Q: The target is the ATP-dependent Clp protease adapter protein ClpS from Synechococcales, with this sequence: MTHASETPVSSPGGGAAVMERQPETVRKPSPRYRVLLHNDPVNSMEYVVTSLREVVPSLSEQDAMAVMLEAHNSGVGLVIVCDIEPAEFYCESLKAKGLTSTIEPEE

The starting minibinder is: SPLSEFFSEFLKIAREQPFEGPEFEVIVEFFEERREELEEVRRLLEEAGPEERKRIIREKAEYFKKAFREFLKRKKAAQ

Computed backbone of the complex, before any changes:
């Protein structure tokens, strides 16, 4: 039995999210947040895609393009879901590049 | 949104074809021309259960890939 696969949390008490897989024996102490990109009528599409990937390096080019298509088509696109501290960092970094971004709880 | 997974799948498979680096604006123009068909995809995905969503996404992404290649041929011929 390996430690890494069985009890990643000392909290054990329950939990639902992340992992996806695991049920929930412990509530996670950090709720997750959606980082959103809003439609951008000012910046070029290439600049938006490049900026998304610079701020969130885990996004592939296809994922960043999909975020921008969603923002264009629906007004807002989902960049990533993460804990609040990285979400605030991503949101502020996107704003610093001149983009419009917000965060909201995933719930 | 229900279209997020569809866009990701479309982009993944549309890049499997020879394409000389389409500008993102070309893709946006394409979906604007087919706005009604895209809204139908949204509606279907909103109504579908998990396994049907996967099937719809694959089928529609392939459909739009073929339509996109025809769209590109028309734009190239018009140049």
């Amino acid at each position: 039995m390996t430690h890494a696969s069985e009890t990643p949390v000392s909290s054990p008490g329950g939990g639902a999210a992340v992992m996806e897989r695991q049920p929930e024996t412990v509530r996670k102490p950090s709720p997750r947040y959606r980082v959103l990109l809003h439609n951008d009528p000012v910046n070029s599409m290439e600049y938006v895609v490049t900026s998304l990937r610079e701020v969130v390096p885990s996004l592939s080019e296809q994922d960043a393009m999909a975020v921008m298509l969603e923002a264009h088509n629906s007004g807002v696109g989902l960049v990533i879901v993460c804990d609040i501290e990285p979400a605030e960092f991503y949101c502020e970094s996107l704003k610093a590049k001149g983009l419009t971004s917000t965060i909201e709880p995933e719930e | 949104s229900p279209l997020s997974e569809f866009f990701s799948e479309f982009l993944k498979i549309a890049r499997e074809q020879p394409f000389e680096g389409p500008e993102f604006e070309v893709i946006v123009e394409f979906f604007e021309e087919r706005r009604e068909e895209l809204e139908e995809v949204r509606r279907l995905l909103e109504e579908a259960g998990p396994e049907e969503r996967k099937r719809i996404i694959r089928e529609k992404a392939e459909y739009f890939k073929k339509a996109f290649r025809e769209f590109l041929k028309r734009k190239k011929a018009a140049q």

A: All structures and binding effects discussed here, however plausible, are computed rather than measured.

Q: How does the binder's Ser4Arg mutant compare with the starting design in affinity?

A: It is predicted to outperform it, and becomes the parent. Ser4, in the binder's first helix, only grazes the target's Glu70. Arginine lies against the target's Ala66 and Val67 and hydrogen-bonds to the backbone of strand residues Leu78 and Val79. Its long stem and hydrogen-donating tip seem to let it engage helix and strand together.

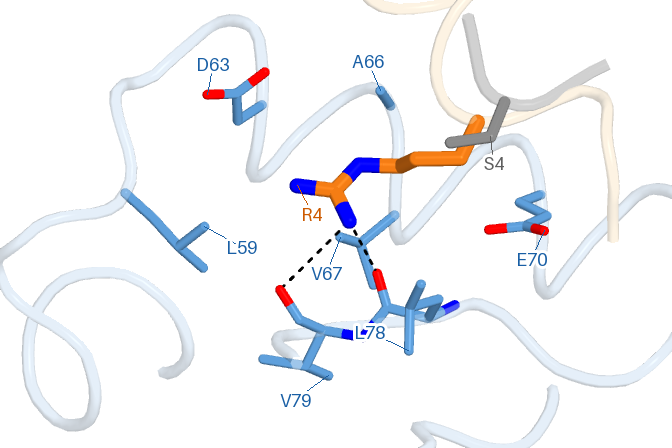
Ser4Arg is shown with the old side chain gray, the new one orange and target residues blue, including Ala66, Val67, Glu70, Leu78 and Val79. Each close-up shows one of several predicted models, with close polar atoms joined by dashes; the text counts only contacts that most of the models share.

Q: Is Phe7Ile worse at binding than the parent?

A: Yes, it is predicted to be worse. In the first helix, Phe7 rests on the target's Ala66, Leu69 and Glu70. Isoleucine no longer reaches Glu70, and the binder's Ser1 also loses some contact with that residue. The broad ring probably covers this helical surface better than a shorter, branched side chain.

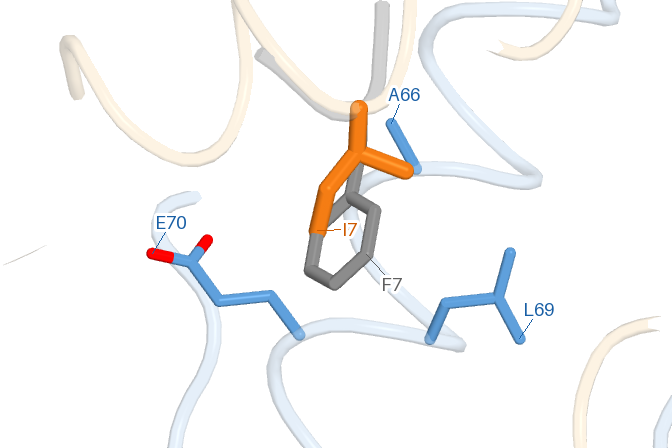
Phe7Ile is shown with target residues Ala66, Leu69 and Glu70.

Q: Is Arg4Asn a weaker or stronger partner for the target?

A: Weaker, the prediction suggests. Asparagine hydrogen-bonds to the target's Glu70 but gives up arginine's contacts with Ala66, Val67 and the strand backbone, probably for lack of reach. Elsewhere, the binder's Leu38 gains contact with the target's Asn73, while the binder's Ser8 loses its hydrogen bond to Asp63.

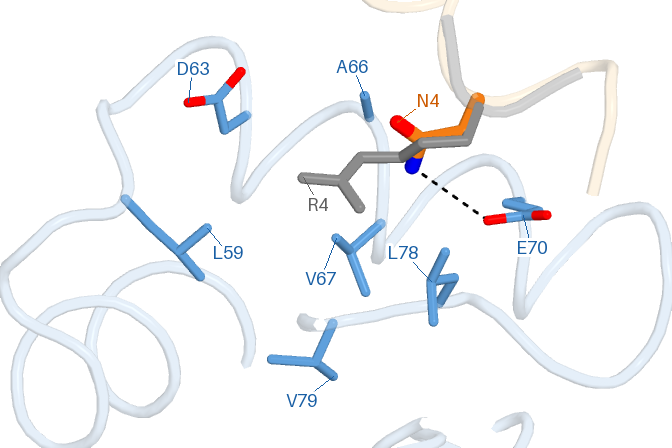
Arg4Asn is shown with target residues including Ala66, Val67, Glu70, Leu78 and Val79.

Q: Rank Arg4His against the parent: which binds more strongly?

A: The parent, as modelled. Histidine hydrogen-bonds to the target's Glu70 and touches Leu78, and the binder's Phe7 picks up the target's Asn73. Yet the strand backbone bonds and the contacts with Ala66 and Val67 disappear again. A bond to Glu70 seems a poor exchange for them.

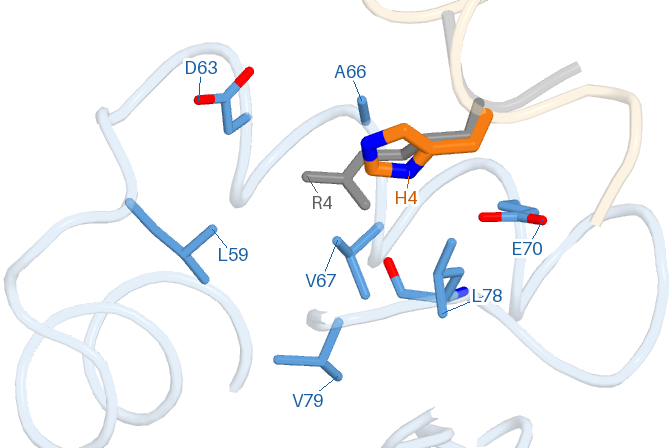
Arg4His is shown with target residues including Ala66, Val67, Glu70 and Leu78.

Q: Is Ser1Met together with Leu38Asn harmful or helpful?

A: Harmful to predicted binding. At the binder's N-terminus, methionine trades serine's hydrogen bonds to the target's Glu70 for added nonpolar contact with Val76 and Leu78. In the second helix, Asn38 hydrogen-bonds to the target's Asn73, which leucine only brushes. The binder's Phe7 also gains Asn73, while its Phe24 loses the target's Glu46. Neither substitution can be blamed individually.

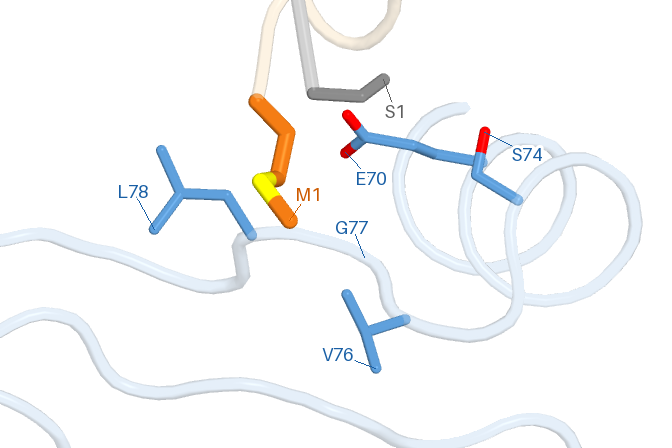
Ser1Met is shown with target residues including Glu70, Val76 and Leu78.

Q: Does Arg42Lys strengthen binding?

A: Yes, it is predicted to, and this mutant becomes the parent. Arg42, in the second helix, bonds to the target's Ser74 in the starting design but has no stable contact in the Ser4Arg parent. Lysine lies against the target's Asn73 and hydrogen-bonds to its backbone and to Ser74. With charge unchanged, the smaller tip may simply fit this helix end better. The binder's Leu3, Phe7 and Ser8 also gain contacts with the target's Glu70, Asn73 and Gln62, respectively, while Ser1 loses some contact with Glu70.

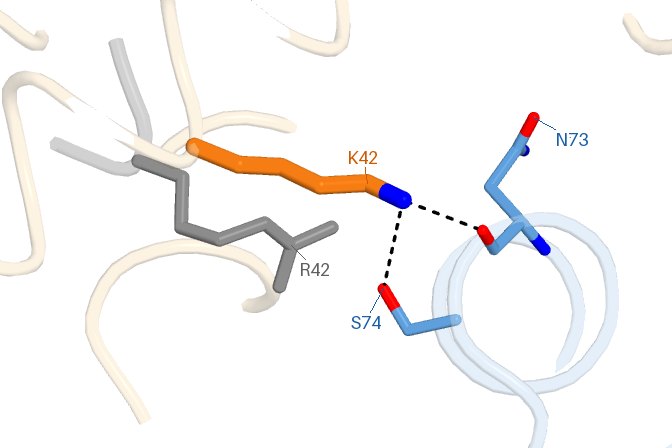
Arg42Lys is shown with target residues Asn73 and Ser74.

Q: How does Phe24Leu with Glu32Asp compare with the parent in affinity?

A: It comes out ahead in the prediction, so both second-helix substitutions are carried forward. Leu24 keeps phenylalanine's contacts with the target's Met45, Glu46 and Met65, and exchanges Val49 for Met68. Asp32 retains glutamate's hydrogen bond to the target's His72. Leucine may nestle well among the methionines, and the shorter acid may sacrifice less flexibility on bonding, but the credit cannot be divided.

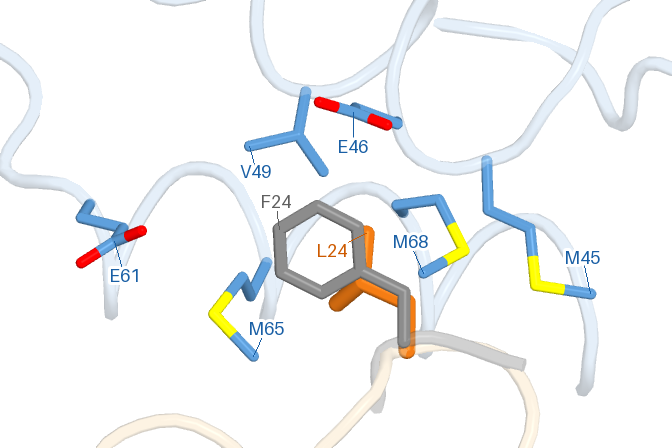
Phe24Leu is shown with target residues including Met45, Val49, Met65 and Met68.

Q: Is Glu39Gln worse at binding than this parent?

A: Yes, its computed binding is worse. Glu39, in the second helix, has no lasting target contact, and glutamine merely skims the target's Asn73. A negative charge is removed, but the contacts do not explain the decline.

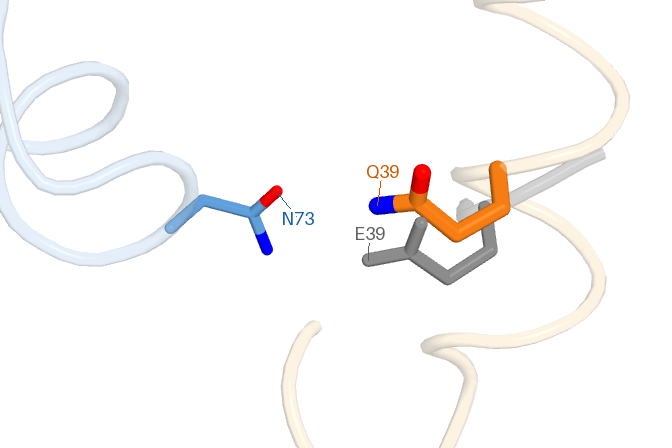
Glu39Gln is shown with target residue Asn73.

Q: Does Asp32Gly make a weaker or stronger partner?

A: Far weaker, by prediction. Glycine loses the hydrogen bond to the target's His72 and offers nothing in its place. It also tends to destabilize helices, which may add to the cost.

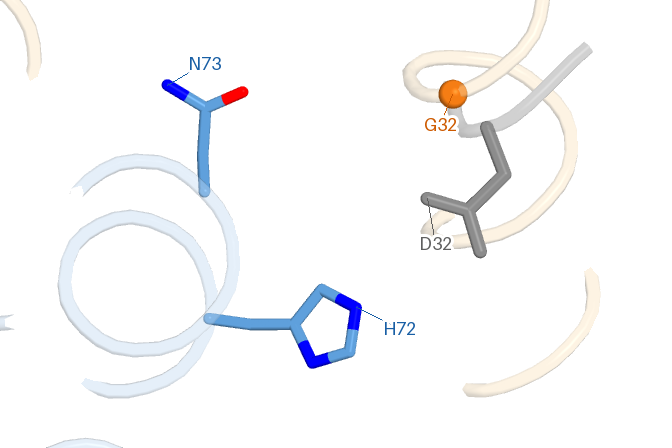
Asp32Gly is shown with target residues His72 and Asn73.

Q: Which binds more strongly, Val28Trp or the parent?

A: The parent is predicted to, by a wide margin. Val28, in the second helix, touches the target's Met45 and His72, whereas tryptophan keeps only His72. The binder's Leu11 and Leu24 also lose the target's Gln62 and Glu46, respectively. The ring is probably too bulky for this spot and disturbs the fit of both helices.

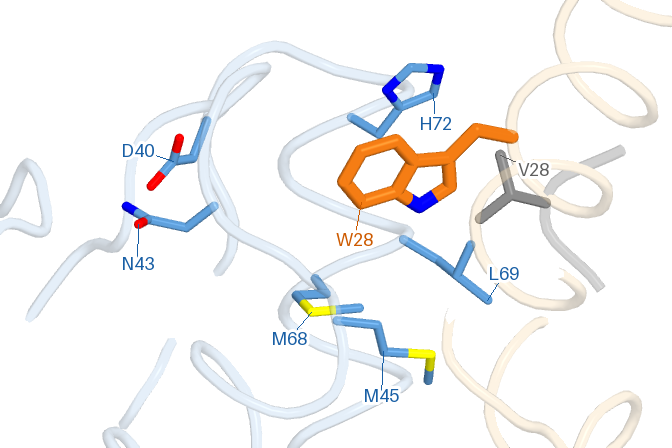
Val28Trp is shown with target residues including Met45, Met68, Leu69 and His72.

Q: Is combining Arg4Glu and Leu24Phe harmful or helpful?

A: Very harmful, as modelled. Glu4 still meets the target's Ala66 and Val67 and bonds to the Leu78 backbone, but it loses the Val79 bond and puts a negative charge near Glu70. Phe24 swaps the target's Met68 back for Val49. Charge repulsion is a plausible cause, though the reversal at position 24 may contribute.

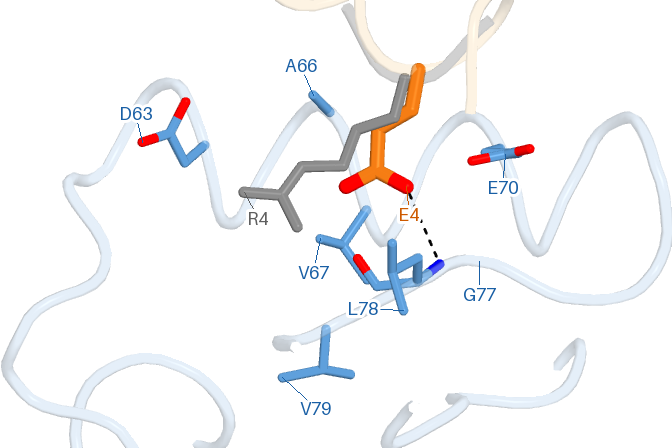
Arg4Glu is shown with target residues including Ala66, Val67, Glu70, Leu78 and Val79.

Q: Does Arg15Lys strengthen binding?

A: No, predicted binding gets weaker. Both residues form a salt bridge from the first helix to the target's Glu61, although the binder's Leu24 loses the target's Glu46 in the mutant. Arginine's broader charged group may pair better with the carboxylate, but the contacts leave the reason uncertain.

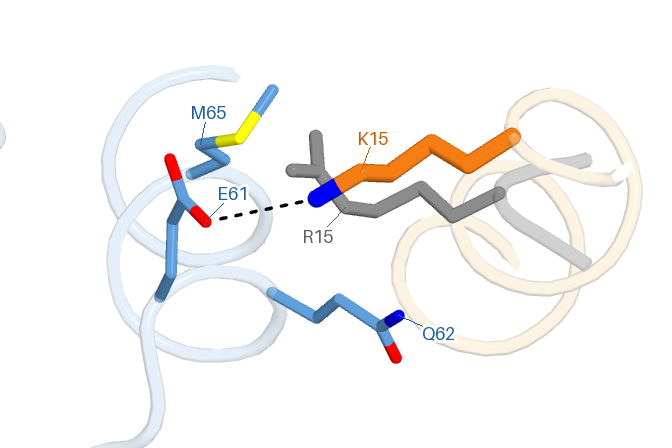
Arg15Lys is shown with target residues Glu61, Gln62 and Met65.

Q: How does Asp32Leu compare with the parent in affinity?

A: It is expected to fall far short. Leucine cannot hydrogen-bond to the target's His72 and hardly meets it, and the binder's Leu11 loses the target's Gln62. Since leucine suits helices well, the missing polar bond is the likeliest explanation shared with glycine.

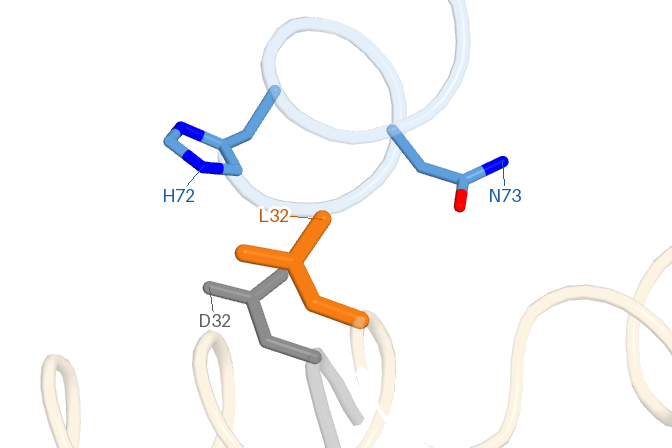
Asp32Leu is shown with target residues His72 and Asn73.

Q: Is Arg35Trp worse at binding than the parent?

A: Yes, according to the prediction. Arg35, in the second helix, makes no consistent target contact, and tryptophan only brushes the target's Asn73. The binder's Ser1 even recovers contacts with the target's Glu70, so the interface offers no clear explanation.

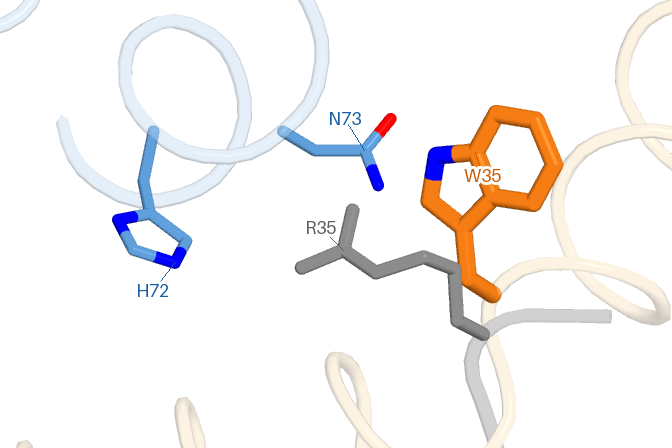
Arg35Trp is shown with target residues His72 and Asn73.

Q: Is the mutant with Arg4Glu and Arg15Asn a weaker or stronger partner?

A: Much weaker, as computed. Glu4 stays against the target's Ala66 and Val67, but lacks the strand bonds and sits near the like-charged Glu70. Asn15 gives up the salt bridge to the target's Glu61 and only grazes Gln62. The binder's Ser8 also loses its bond to Asp63. Both substitutions probably worsen the charge match with this acidic helix, in unknown proportions.

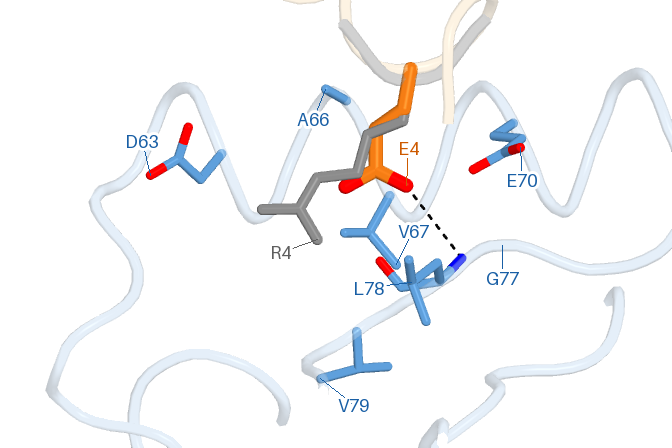
Arg4Glu is shown with target residues including Asp63, Ala66, Val67 and Glu70.

Q: Rank Ser8Ala against the parent: which binds more strongly?

A: Neither; their predicted binding looks equivalent, and the parent stays. In the first helix, Ser8 hydrogen-bonds to the target's Asp63, whereas alanine makes a backbone bond with Gln62. The binder's Lys12 also gains a backbone bond with Gln62, while its Leu24 loses the target's Glu46. The serine hydroxyl appears dispensable, or its loss is offset.

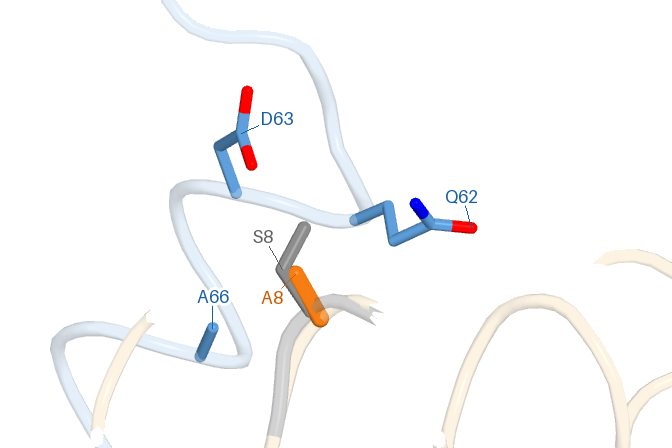
Ser8Ala is shown with target residues Gln62, Asp63 and Ala66.

Q: Which design is best overall?

A: The one carrying Ser4Arg, Phe24Leu, Glu32Asp and Arg42Lys. It is predicted to bind far better than the start, with a confidently modelled interface. Its sequence is: SPLREFFSEFLKIAREQPFEGPELEVIVEFFDERREELEEVKRLLEEAGPEERKRIIREKAEYFKKAFREFLKRKKAAQ

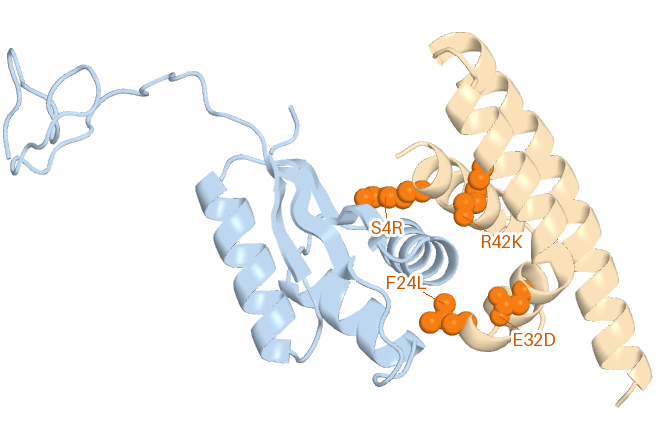
The final complex is shown with the target pale blue, the binder pale orange and the side chains that differ from the start as orange spheres.

Q: What does this target want from a binder?

A: Along the binder's first helix, the predictions favor arginines flanking a nonpolar middle. Arg4 reaches the target's Leu78 and Val79 backbone, and Arg15 pairs with its Glu61. Between them, the binder's aromatic Phe7 and its Leu11 cover the target's surface around Ala66 and Leu69.

On the second helix, they favor modest nonpolar side chains: Leu24 among the target's methionines and Val28 against its Met45 and His72. Position 32 appears to need a hydrogen-bond partner for His72, such as aspartate, though Leu24 and Asp32 show their gain only as a pair. Lysine is preferred to arginine at position 42, but its contacts are not among those of the final interface, so its role is less certain.

The predictions argue against shorter side chains at position 4, and probably a negative charge there. They also disfavor isoleucine at 7, lysine at 15, a bulky ring at 28 and losing the polar bond at 32. Even the binder's Arg35 and Glu39, with no stable target contact, are favored over the replacements tried.